Biochemist: An aspartate in a target loop is held by an arginine from each antibody chain. It belongs to a DUF1573 domain-containing protein from Eubacteriales.

The target sequence is MDLCKKTIGKIGLVLEKTDSYSSDDTETTVFCLYITNYSEKRITGKIILRTVPPVAILPGDDIMMSVKPEGTISMEFKAVKPVDSETPGLLVIIQPDEGNEITARFEKE

The starting antibody Fv, numbered sequentially along each chain, is VH: EVQLQQSGAELVKPGASVKLSCTSSGFSLIYASIQWVKQRPEEGLEWIGRIILLLGMLKYDPKFQGKATITVDTSSNTAYLQLNSLTSEDTALYYCTRIDFLTRVRKDYWGQGTLVTVSA VL: DIQMTQSPASLSASVGETVTITCRASGNINNKLSWFQQKQGKSPQLLVYSASNLADGVPSRFSGSGSGTQYSLKINSLQPEDFGTYYCQHDYNSLRTFGGGTKLEIK

Computed backbone of the complex, before any changes:
């Protein structure tokens, strides 16, 4: 089970690879992303998931968030790609309603 | 419960075209690899092609290039196989099949087959 | 194009026997091989994928093995419901090709 951590400003990110499986044509990787708010105020905004190279992200790559002070939220998503294609890297982009955009890069496993 | 319901038998003349349908219930075809398979009477299985809508992937066996066209209508959750310029060699049972790629469970699902008879 | 040669074309065996069906590819297919069962008058069903993995719900008396160009399906302790036709299929290079089939008849 792969687990990667990053802290950027007052936001902690933990990306966990929880499963991986293949069909004849596709590879699916399951992730759980944890977002921790270390600040004194609730953080609201948008989470944008991107891969390089681009692959399908389900159920969506654009998710709204609200995280109370010292709170943690989690979300599960799947990355689906053709079996013959390059393993992507992941970008997690956080756009708070107030404050600066944060980008975290998670390398290929 | 997941089911694939195929259209009824077809009796057609040589040179005509036919369009077979395969309607999914219990899951969306967007999240599946949809394949078509031909079986002539007392013969083995022949793979025609496959479509994966989520990934924009479409592939045909070279023997069916120009003969077969596979499409999916997401609003009706129905896959189609169109066969052109029919000859007696196209008389066969045609199956649709799908494999779900969004779950670890590996199980295929097959329609009941559609018999196409090409008769002069 | 990778061609599949399946043998034997037909096979008779008694309930309780162990049988083996083989499939040879004309080139290395890197374990991208499946086995299907088709009972008389029914649609095919997946038994084995990726050479050796059983599909959901398939009894453990079925097993797949092999690598490279040579693959086998083994049925231990043959049961009456195992009667039917068996097909291998490669899925190498996004193409699929079935073998010619093996008709298994119960003595």
């Amino acid at each position: 089970m792969d687990l990667c951590k990053k802290t950027i400003g007052k936001i902690g990110l933990v990306l966990e690879k929880t499963d991986s499986y293949s069909s004849d044509d596709t590879e699916t990787t399951v992730f759980c992303l944890y977002i921790t708010n270390y600040s004194e105020k609730r953080i609201t905004g948008k989470i944008i998931l991107r891969t390089v190279p681009p692959v399908a992200i389900l159920p969506g790559d654009d998710i709204m968030m609200s995280v109370k002070p010292e709170g943690t939220i989690s979300m599960e998503f799947k990355a689906v790609k053709p079996v013959d294609s390059e393993t992507p890297g992941l970008l997690v982009i956080i756009q708070p309603d107030e404050g600066n955009e944060i980008t975290a890069r998670f390398e290929k496993e | 419960e997941v089911q694939l319901q195929q259209s009824g038998a077809e009796l057609v003349k040589p040179g005509a075209s036919v369009k077979l349908s395969c309607t999914s219930s219990g899951f969306s075809l967007i999240y599946a690899s949809i394949q078509w398979v031909k079986q002539r009477p007392e013969e083995g299985l022949e793979w025609i092609g496959r479509i994966i809508l989520l990934l924009g992937m479409l592939k045909y066996d070279p023997k069916f290039q120009g003969k077969a066209t596979i499409t999916v209508d997401t609003s009706s959750n129905t896959a189609y196989l169109q066969l052109n310029s029919l000859t007696s060699e196209d008389t066969a049972l045609y199956y649709c099949t799908r494999i779900d790629f969004l779950t670890r469970v590996r199980k295929d699902y097959w329609g009941q087959g559609t018999l196409v008879t090409v008769s002069a | 194009d990778i061609q599949m040669t399946q043998s034997p074309a037909s096979l008779s065996a008694s309930v309780g026997e162990t049988v083996t069906i083989t499939c040879r590819a004309s080139g290395n297919i890197n374990n991208k091989l499946s086995w299907f069962q088709q009972k008389q008058g029914k649609s095919p069903q997946l038994l084995v994928y990726s050479a050796s993995n059983l599909a959901d719900g398939v009894p453990s008396r079925f097993s797949g093995s092999g690598s490279g160009t040579q693959y086998s399906l083994k049925i231990n302790s043959l049961q009456p419901e195992d009667f039917g036709t068996y097909y291998c299929q490669h899925d190498y290079n996004s193409l699929r090709t079935f073998g010619g089939g093996t008709k298994l008849e119960i003595k």

Structural biologist: That is target Asp25, paired with heavy-chain Arg50 and light-chain Arg96. Nearby, heavy-chain leucines cover a nonpolar patch around target Leu58 and Val80. Every structure and effect here is predicted, with no binding measurements involved.

Biochemist: What does light-chain Asp91Thr do? This CDR-L3 aspartate has no steady contact.

Structural biologist: It is expected to enhance affinity and becomes the parent. Thr91 packs against and hydrogen-bonds to target Asp24, while heavy-chain Arg106 reaches target Ser23. A neutral hydroxyl probably suits this acidic loop better than another carboxylate.

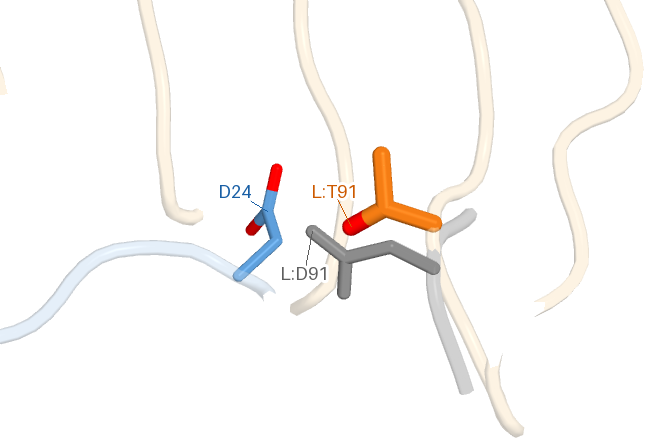
Light-chain Asp91Thr is shown beside target Asp24, with the old side chain gray, the new one orange and the target blue. Here and below, any dashes link polar atoms that lie close in one sampled model; the description keeps to bonds found in a majority of the models.

Biochemist: What about heavy-chain Leu53Pro and Phe101Tyr with light-chain Arg96Lys? Leu53 makes no lasting contact, Phe101 rests on target Thr26 and Val80 and hydrogen-bonds through its backbone to Thr28, and Arg96 pairs with target Asp25.

Structural biologist: Computed binding goes up, and these edits carry forward. Tyr101 and Lys96 preserve those interactions, Pro53 stays clear, and heavy-chain Arg50 loses some packing on Asp25. The contacts don't explain the gain.

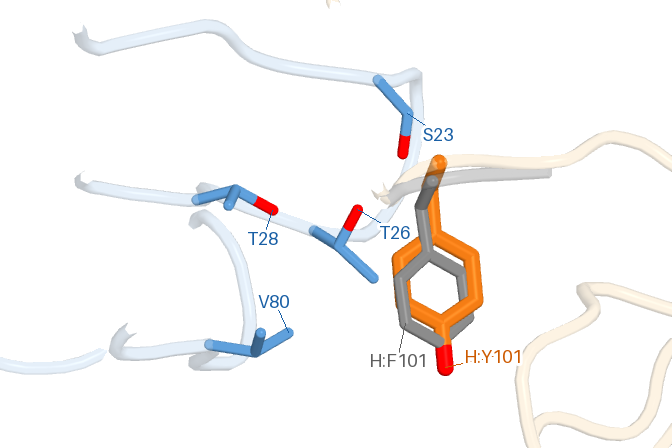
Heavy-chain Phe101Tyr is shown with target Ser23, Thr26, Thr28 and Val80.

Biochemist: Take heavy-chain Leu55Ile and Thr103Arg with light-chain Thr91Asp and Lys96Arg. On the target, Leu55 covers Val80, Lys81 and Pro82, Thr103 grazes Tyr21, Thr91 holds Asp24, and Lys96 pairs with Asp25.

Structural biologist: This candidate scores far below the parent. Ile55 trades Lys81 for Thr26, and heavy-chain Tyr101 leaves target Val80 and Thr28. Asp91 loses Asp24, although light-chain Arg96 and heavy-chain Arg50 form salt bridges there. Restoring a carboxylate beside the acidic loop plausibly contributes.

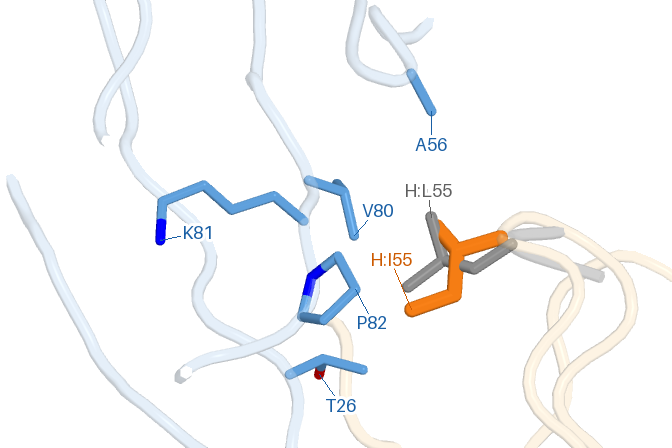
Heavy-chain Leu55Ile is shown with target Thr26, Ala56, Val80, Lys81 and Pro82.

Biochemist: And heavy-chain Leu54Val, Thr103Met and Arg106Ser? Leu54, in CDR-H2, spans target Ala56, Leu58 and Val80; Thr103 brushes target Tyr21, and Arg106 meets Ser23.

Structural biologist: Together they are expected to reduce affinity sharply. Val54 reaches only Ala56, Ser106 loses contact, and Met103 adds nothing. Valine may be too short to cover the patch, though no edit is isolated.

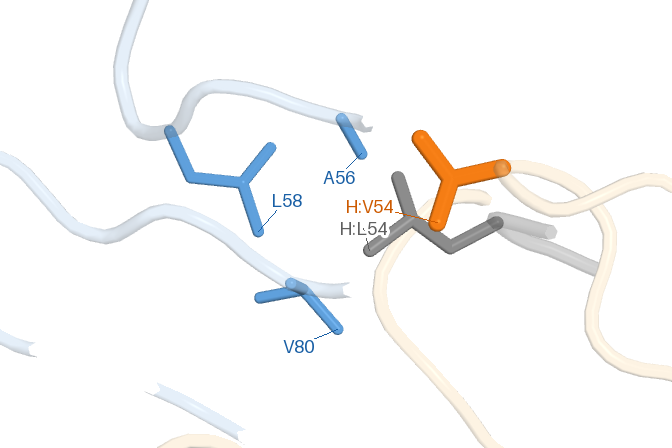
Heavy-chain Leu54Val is shown with target Ala56, Leu58 and Val80.

Biochemist: How does light-chain Asn93Gln fare? Asn93 has no stable partner.

Structural biologist: It is predicted to be tolerated, with essentially no change, so the parent stays. The longer amide finds no partner here either.

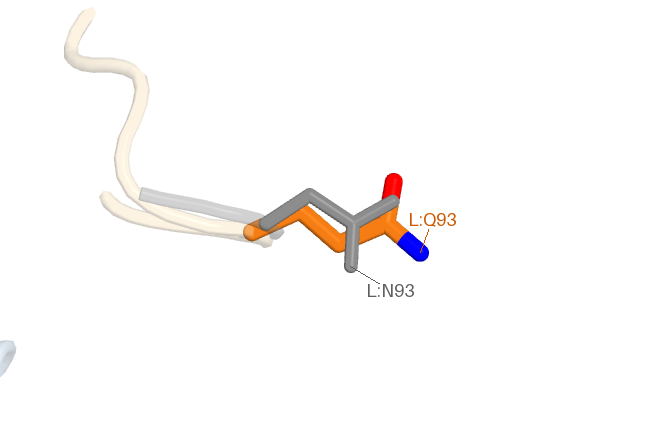
Light-chain Asn93Gln is shown with no target residue close enough to draw.

Biochemist: Consider heavy-chain Ser33Asn, Leu102Phe and Arg106Pro. Ser33 skims target Asp25 and Arg106 touches Ser23. Leu102, in CDR-H3, lies on target Leu58, its backbone hydrogen-bonded to Tyr21 and Lys78.

Structural biologist: That is a much poorer predicted binder. Asn33 hydrogen-bonds to Asp25 and Phe102 keeps leucine's contacts, but Pro106 loses Ser23 and heavy-chain Arg104 releases target Ser20. Proline or the bulky ring might distort CDR-H3.

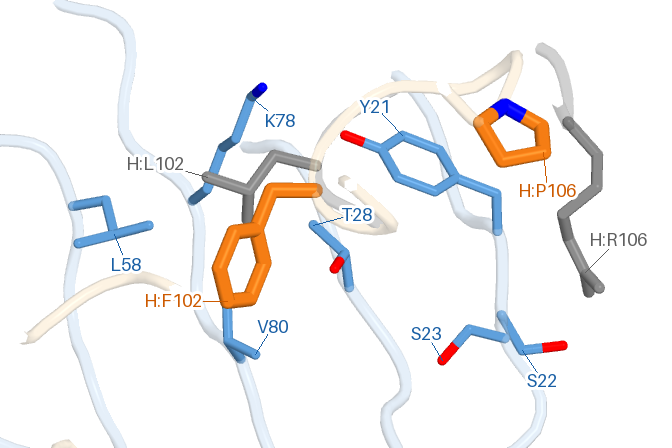
Heavy-chain Leu102Phe and Arg106Pro are shown with target Tyr21, Ser23, Leu58, Lys78 and neighbors.

Biochemist: What of heavy-chain Arg50Ile, Leu55Tyr, Met57Ile and Arg104Tyr? On the target, Arg50 pairs with Asp25, Leu55 covers Val80 through Pro82, and Met57 touches Pro82. Arg104 pairs with Asp19, hydrogen-bonds to the Ser20 backbone and leans on Tyr21.

Structural biologist: The combination is predicted to be severely damaging. No reliable binding arrangement emerges, so new contacts are unknown. Removing positive charges that face aspartates is a likely cause.

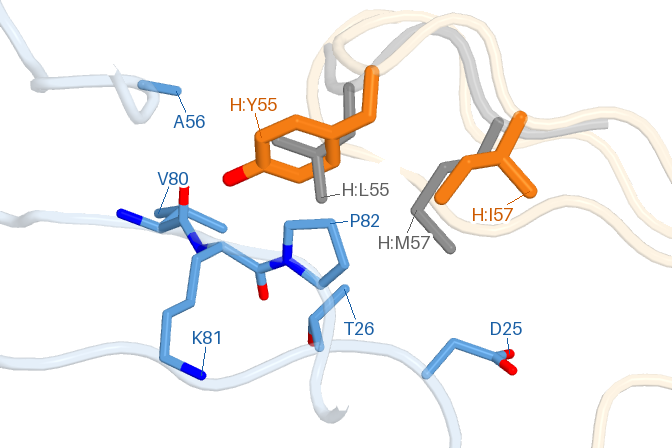
Heavy-chain Leu55Tyr and Met57Ile are overlaid on the parent's pose near target Asp25, Val80, Lys81 and Pro82.

Biochemist: And heavy-chain Leu102Arg alone, replacing the leucine on target Leu58?

Structural biologist: Computed binding goes down. Arg102 retains that contact and the backbone hydrogen bonds, but heavy-chain Leu55 slips off target Lys81 and Pro82. A positive charge probably sits poorly on a nonpolar patch beside target Lys78.

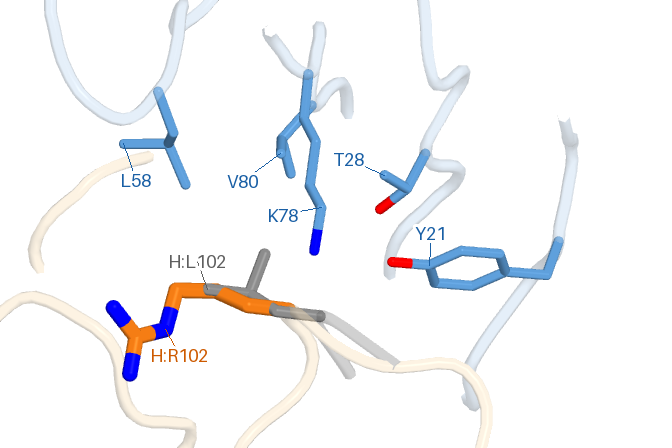
Heavy-chain Leu102Arg is shown with target Tyr21, Thr28, Leu58, Lys78 and Val80.

Biochemist: What happens with heavy-chain Met57Tyr, Tyr101Phe and Asp108Met? Met57 touches target Pro82, Tyr101 engages target Thr26, Thr28 and Val80, and Asp108 has no steady partner.

Structural biologist: The candidate scores below the parent. Tyr57 adds a hydrogen bond to target Asp84, but Phe101 loses Thr28 and heavy-chain Leu102 leaves target Leu58. The peripheral gain may not repay looser central packing.

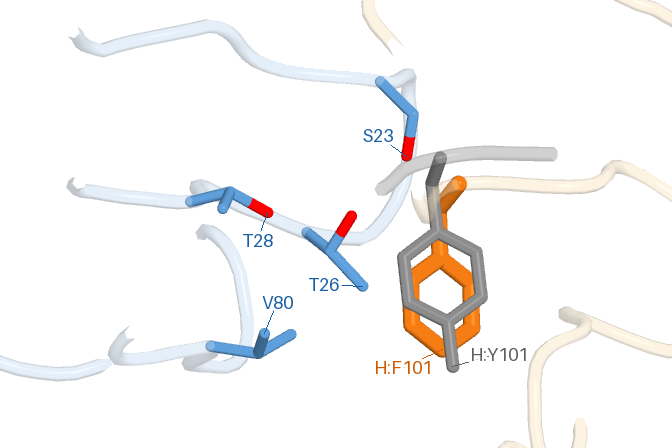
Heavy-chain Tyr101Phe is shown with target Ser23, Thr26, Thr28 and Val80.

Biochemist: Take heavy-chain Leu54Met, Thr103Leu and Arg104Leu with light-chain Lys96His. Leu54 covers the nonpolar patch, Thr103 grazes target Tyr21, and Arg104 and Lys96 pair with target Asp19 and Asp25, respectively.

Structural biologist: Computed binding falls steeply, and the antibody's placement becomes uncertain. Leucine is uncharged and histidine mostly so, which probably leaves those aspartates poorly compensated.

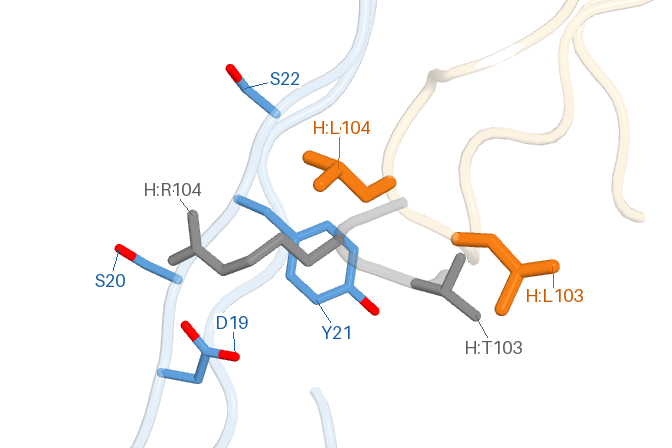
Heavy-chain Arg104Leu and Thr103Leu are shown with target Asp19, Ser20, Tyr21 and Ser22.

Biochemist: What about light-chain Asn30Gly, at a CDR-L1 position without lasting contact?

Structural biologist: It scores about level with the parent and isn't kept. Glycine also stays clear of the target, so the side chain seems dispensable.

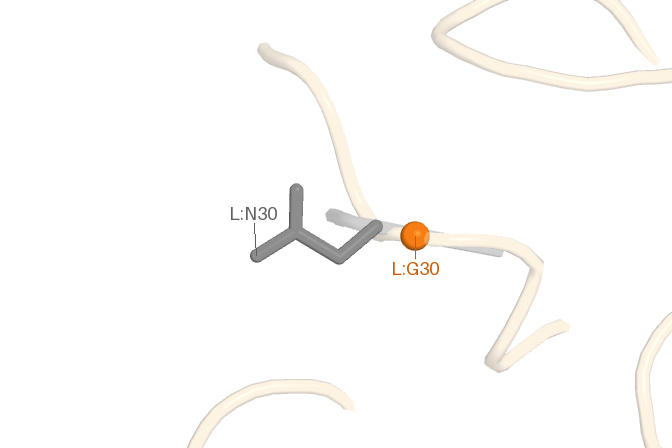
Light-chain Asn30Gly is shown with no target residue within drawing range.

Biochemist: And heavy-chain Arg104Asn with light-chain Ser94Tyr and Lys96Gln? Arg104 holds target Asp19 through Tyr21, while Ser94 brushes target Asp25 and Lys96 pairs with it.

Structural biologist: They are expected to reduce affinity greatly. Asn104 keeps only Tyr21, and Gln96 hydrogen-bonds to Asp25. Tyr94 packs against target Asp25, Pro82 and Val83, but that apparently cannot replace the salt bridges.

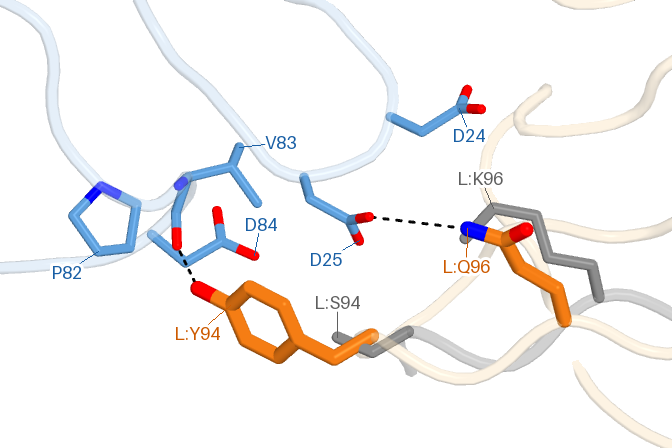
Light-chain Ser94Tyr and Lys96Gln are shown with target Asp24, Asp25, Pro82, Val83 and Asp84.

Biochemist: Consider heavy-chain Arg50Lys, Leu55Phe, Leu102Phe and Arg106Gln. On the target, these positions meet Asp25, Val80 through Pro82, Leu58 with Tyr21 and Lys78, and Ser23, respectively.

Structural biologist: This is a far poorer predicted binder. Lys50 keeps the salt bridge and Gln106 adds hydrogen bonds to target Asp24. However, Phe102 loses its backbone bond to Lys78, and heavy-chain Leu54 leaves Leu58. The larger rings may crowd the patch.

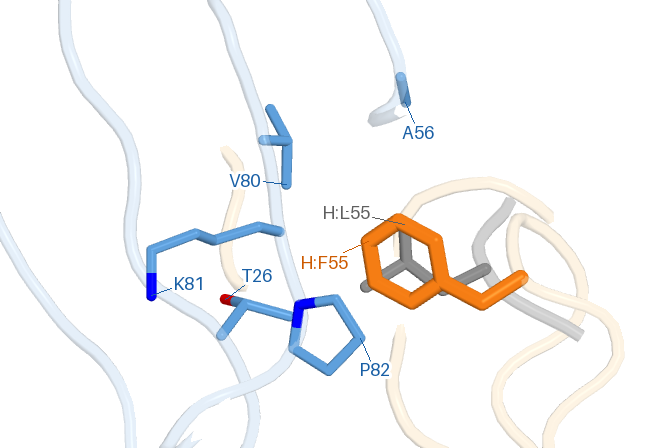
Heavy-chain Leu55Phe is shown with target Thr26, Ala56, Val80, Lys81 and Pro82.

Biochemist: What of heavy-chain Arg50Thr, Tyr101Leu and Arg104Tyr with light-chain Lys96Val? Arg50 and Lys96 pair with target Asp25, Arg104 with Asp19, and Tyr101 rests on target Thr26 and Val80.

Structural biologist: The set is predicted to be very damaging, leaving no trustworthy model of the complex. Stripping away the charged partners of these aspartates is the likeliest explanation.

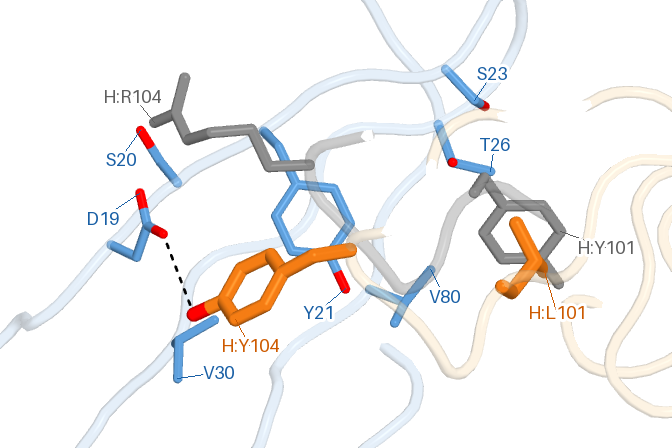
Heavy-chain Tyr101Leu and Arg104Tyr are shown with target Asp19, Tyr21, Thr26, Val80 and neighbors.

Biochemist: And heavy-chain Asp108Glu with light-chain Asn30Gly, Asn93Gln and Ser94Pro? Only Ser94 touches the target, faintly, at Asp25.

Structural biologist: This candidate is predicted to be advantageous and becomes the parent. Gln93 now hydrogen-bonds to Asp25 and packs on target Val83. Light-chain Lys32 bonds to the target Asp24 backbone, though heavy-chain Tyr101 releases target Thr28. Since Gln93 and Gly30 each change little alone, Pro94 may reposition CDR-L3, but Glu108 could also contribute.

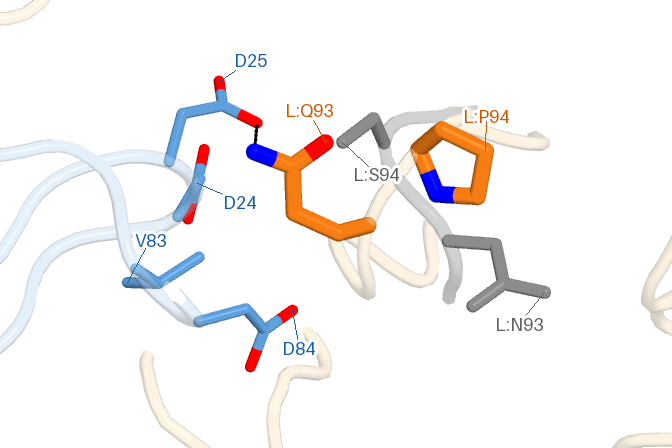
Light-chain Asn93Gln and Ser94Pro are shown with target Asp24, Asp25, Val83 and Asp84.

Biochemist: Which design is best overall?

Structural biologist: That one, which scores far above the start and has a confidently modelled interface. It carries heavy-chain Leu53Pro, Phe101Tyr and Asp108Glu, plus light-chain Asn30Gly, Asp91Thr, Asn93Gln, Ser94Pro and Arg96Lys.

Its sequence is VH: EVQLQQSGAELVKPGASVKLSCTSSGFSLIYASIQWVKQRPEEGLEWIGRIIPLLGMLKYDPKFQGKATITVDTSSNTAYLQLNSLTSEDTALYYCTRIDYLTRVRKEYWGQGTLVTVSA VL: DIQMTQSPASLSASVGETVTITCRASGNIGNKLSWFQQKQGKSPQLLVYSASNLADGVPSRFSGSGSGTQYSLKINSLQPEDFGTYYCQHTYQPLKTFGGGTKLEIK

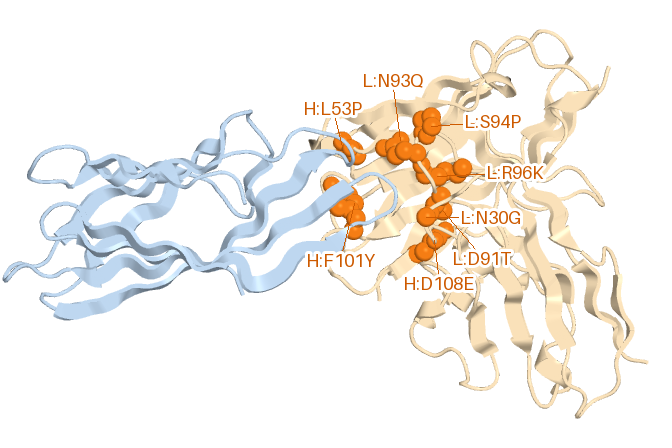
The final complex shows the target pale blue, the antibody pale orange and side chains differing from the start as orange spheres.

Biochemist: So what does this target want?

Structural biologist: The predictions favor positive charges facing its aspartates: heavy-chain Arg50 and light-chain Lys96 at Asp25, heavy-chain Arg104 at Asp19, and heavy-chain Arg106 at Asp24. Neutral hydrogen-bonding side chains, light-chain Thr91 and Gln93, complete the hold on the acidic loop. Across target Ala56, Leu58 and Val80 through Pro82, they favor heavy-chain leucines at 54, 55 and 102, flanked by Tyr101 and Met57.

They disfavor a carboxylate at light-chain 91 and arginine at heavy-chain 102. On evidence from combined edits only, they also argue against removing the salt bridges or reshaping those leucines, even when new contacts appear elsewhere.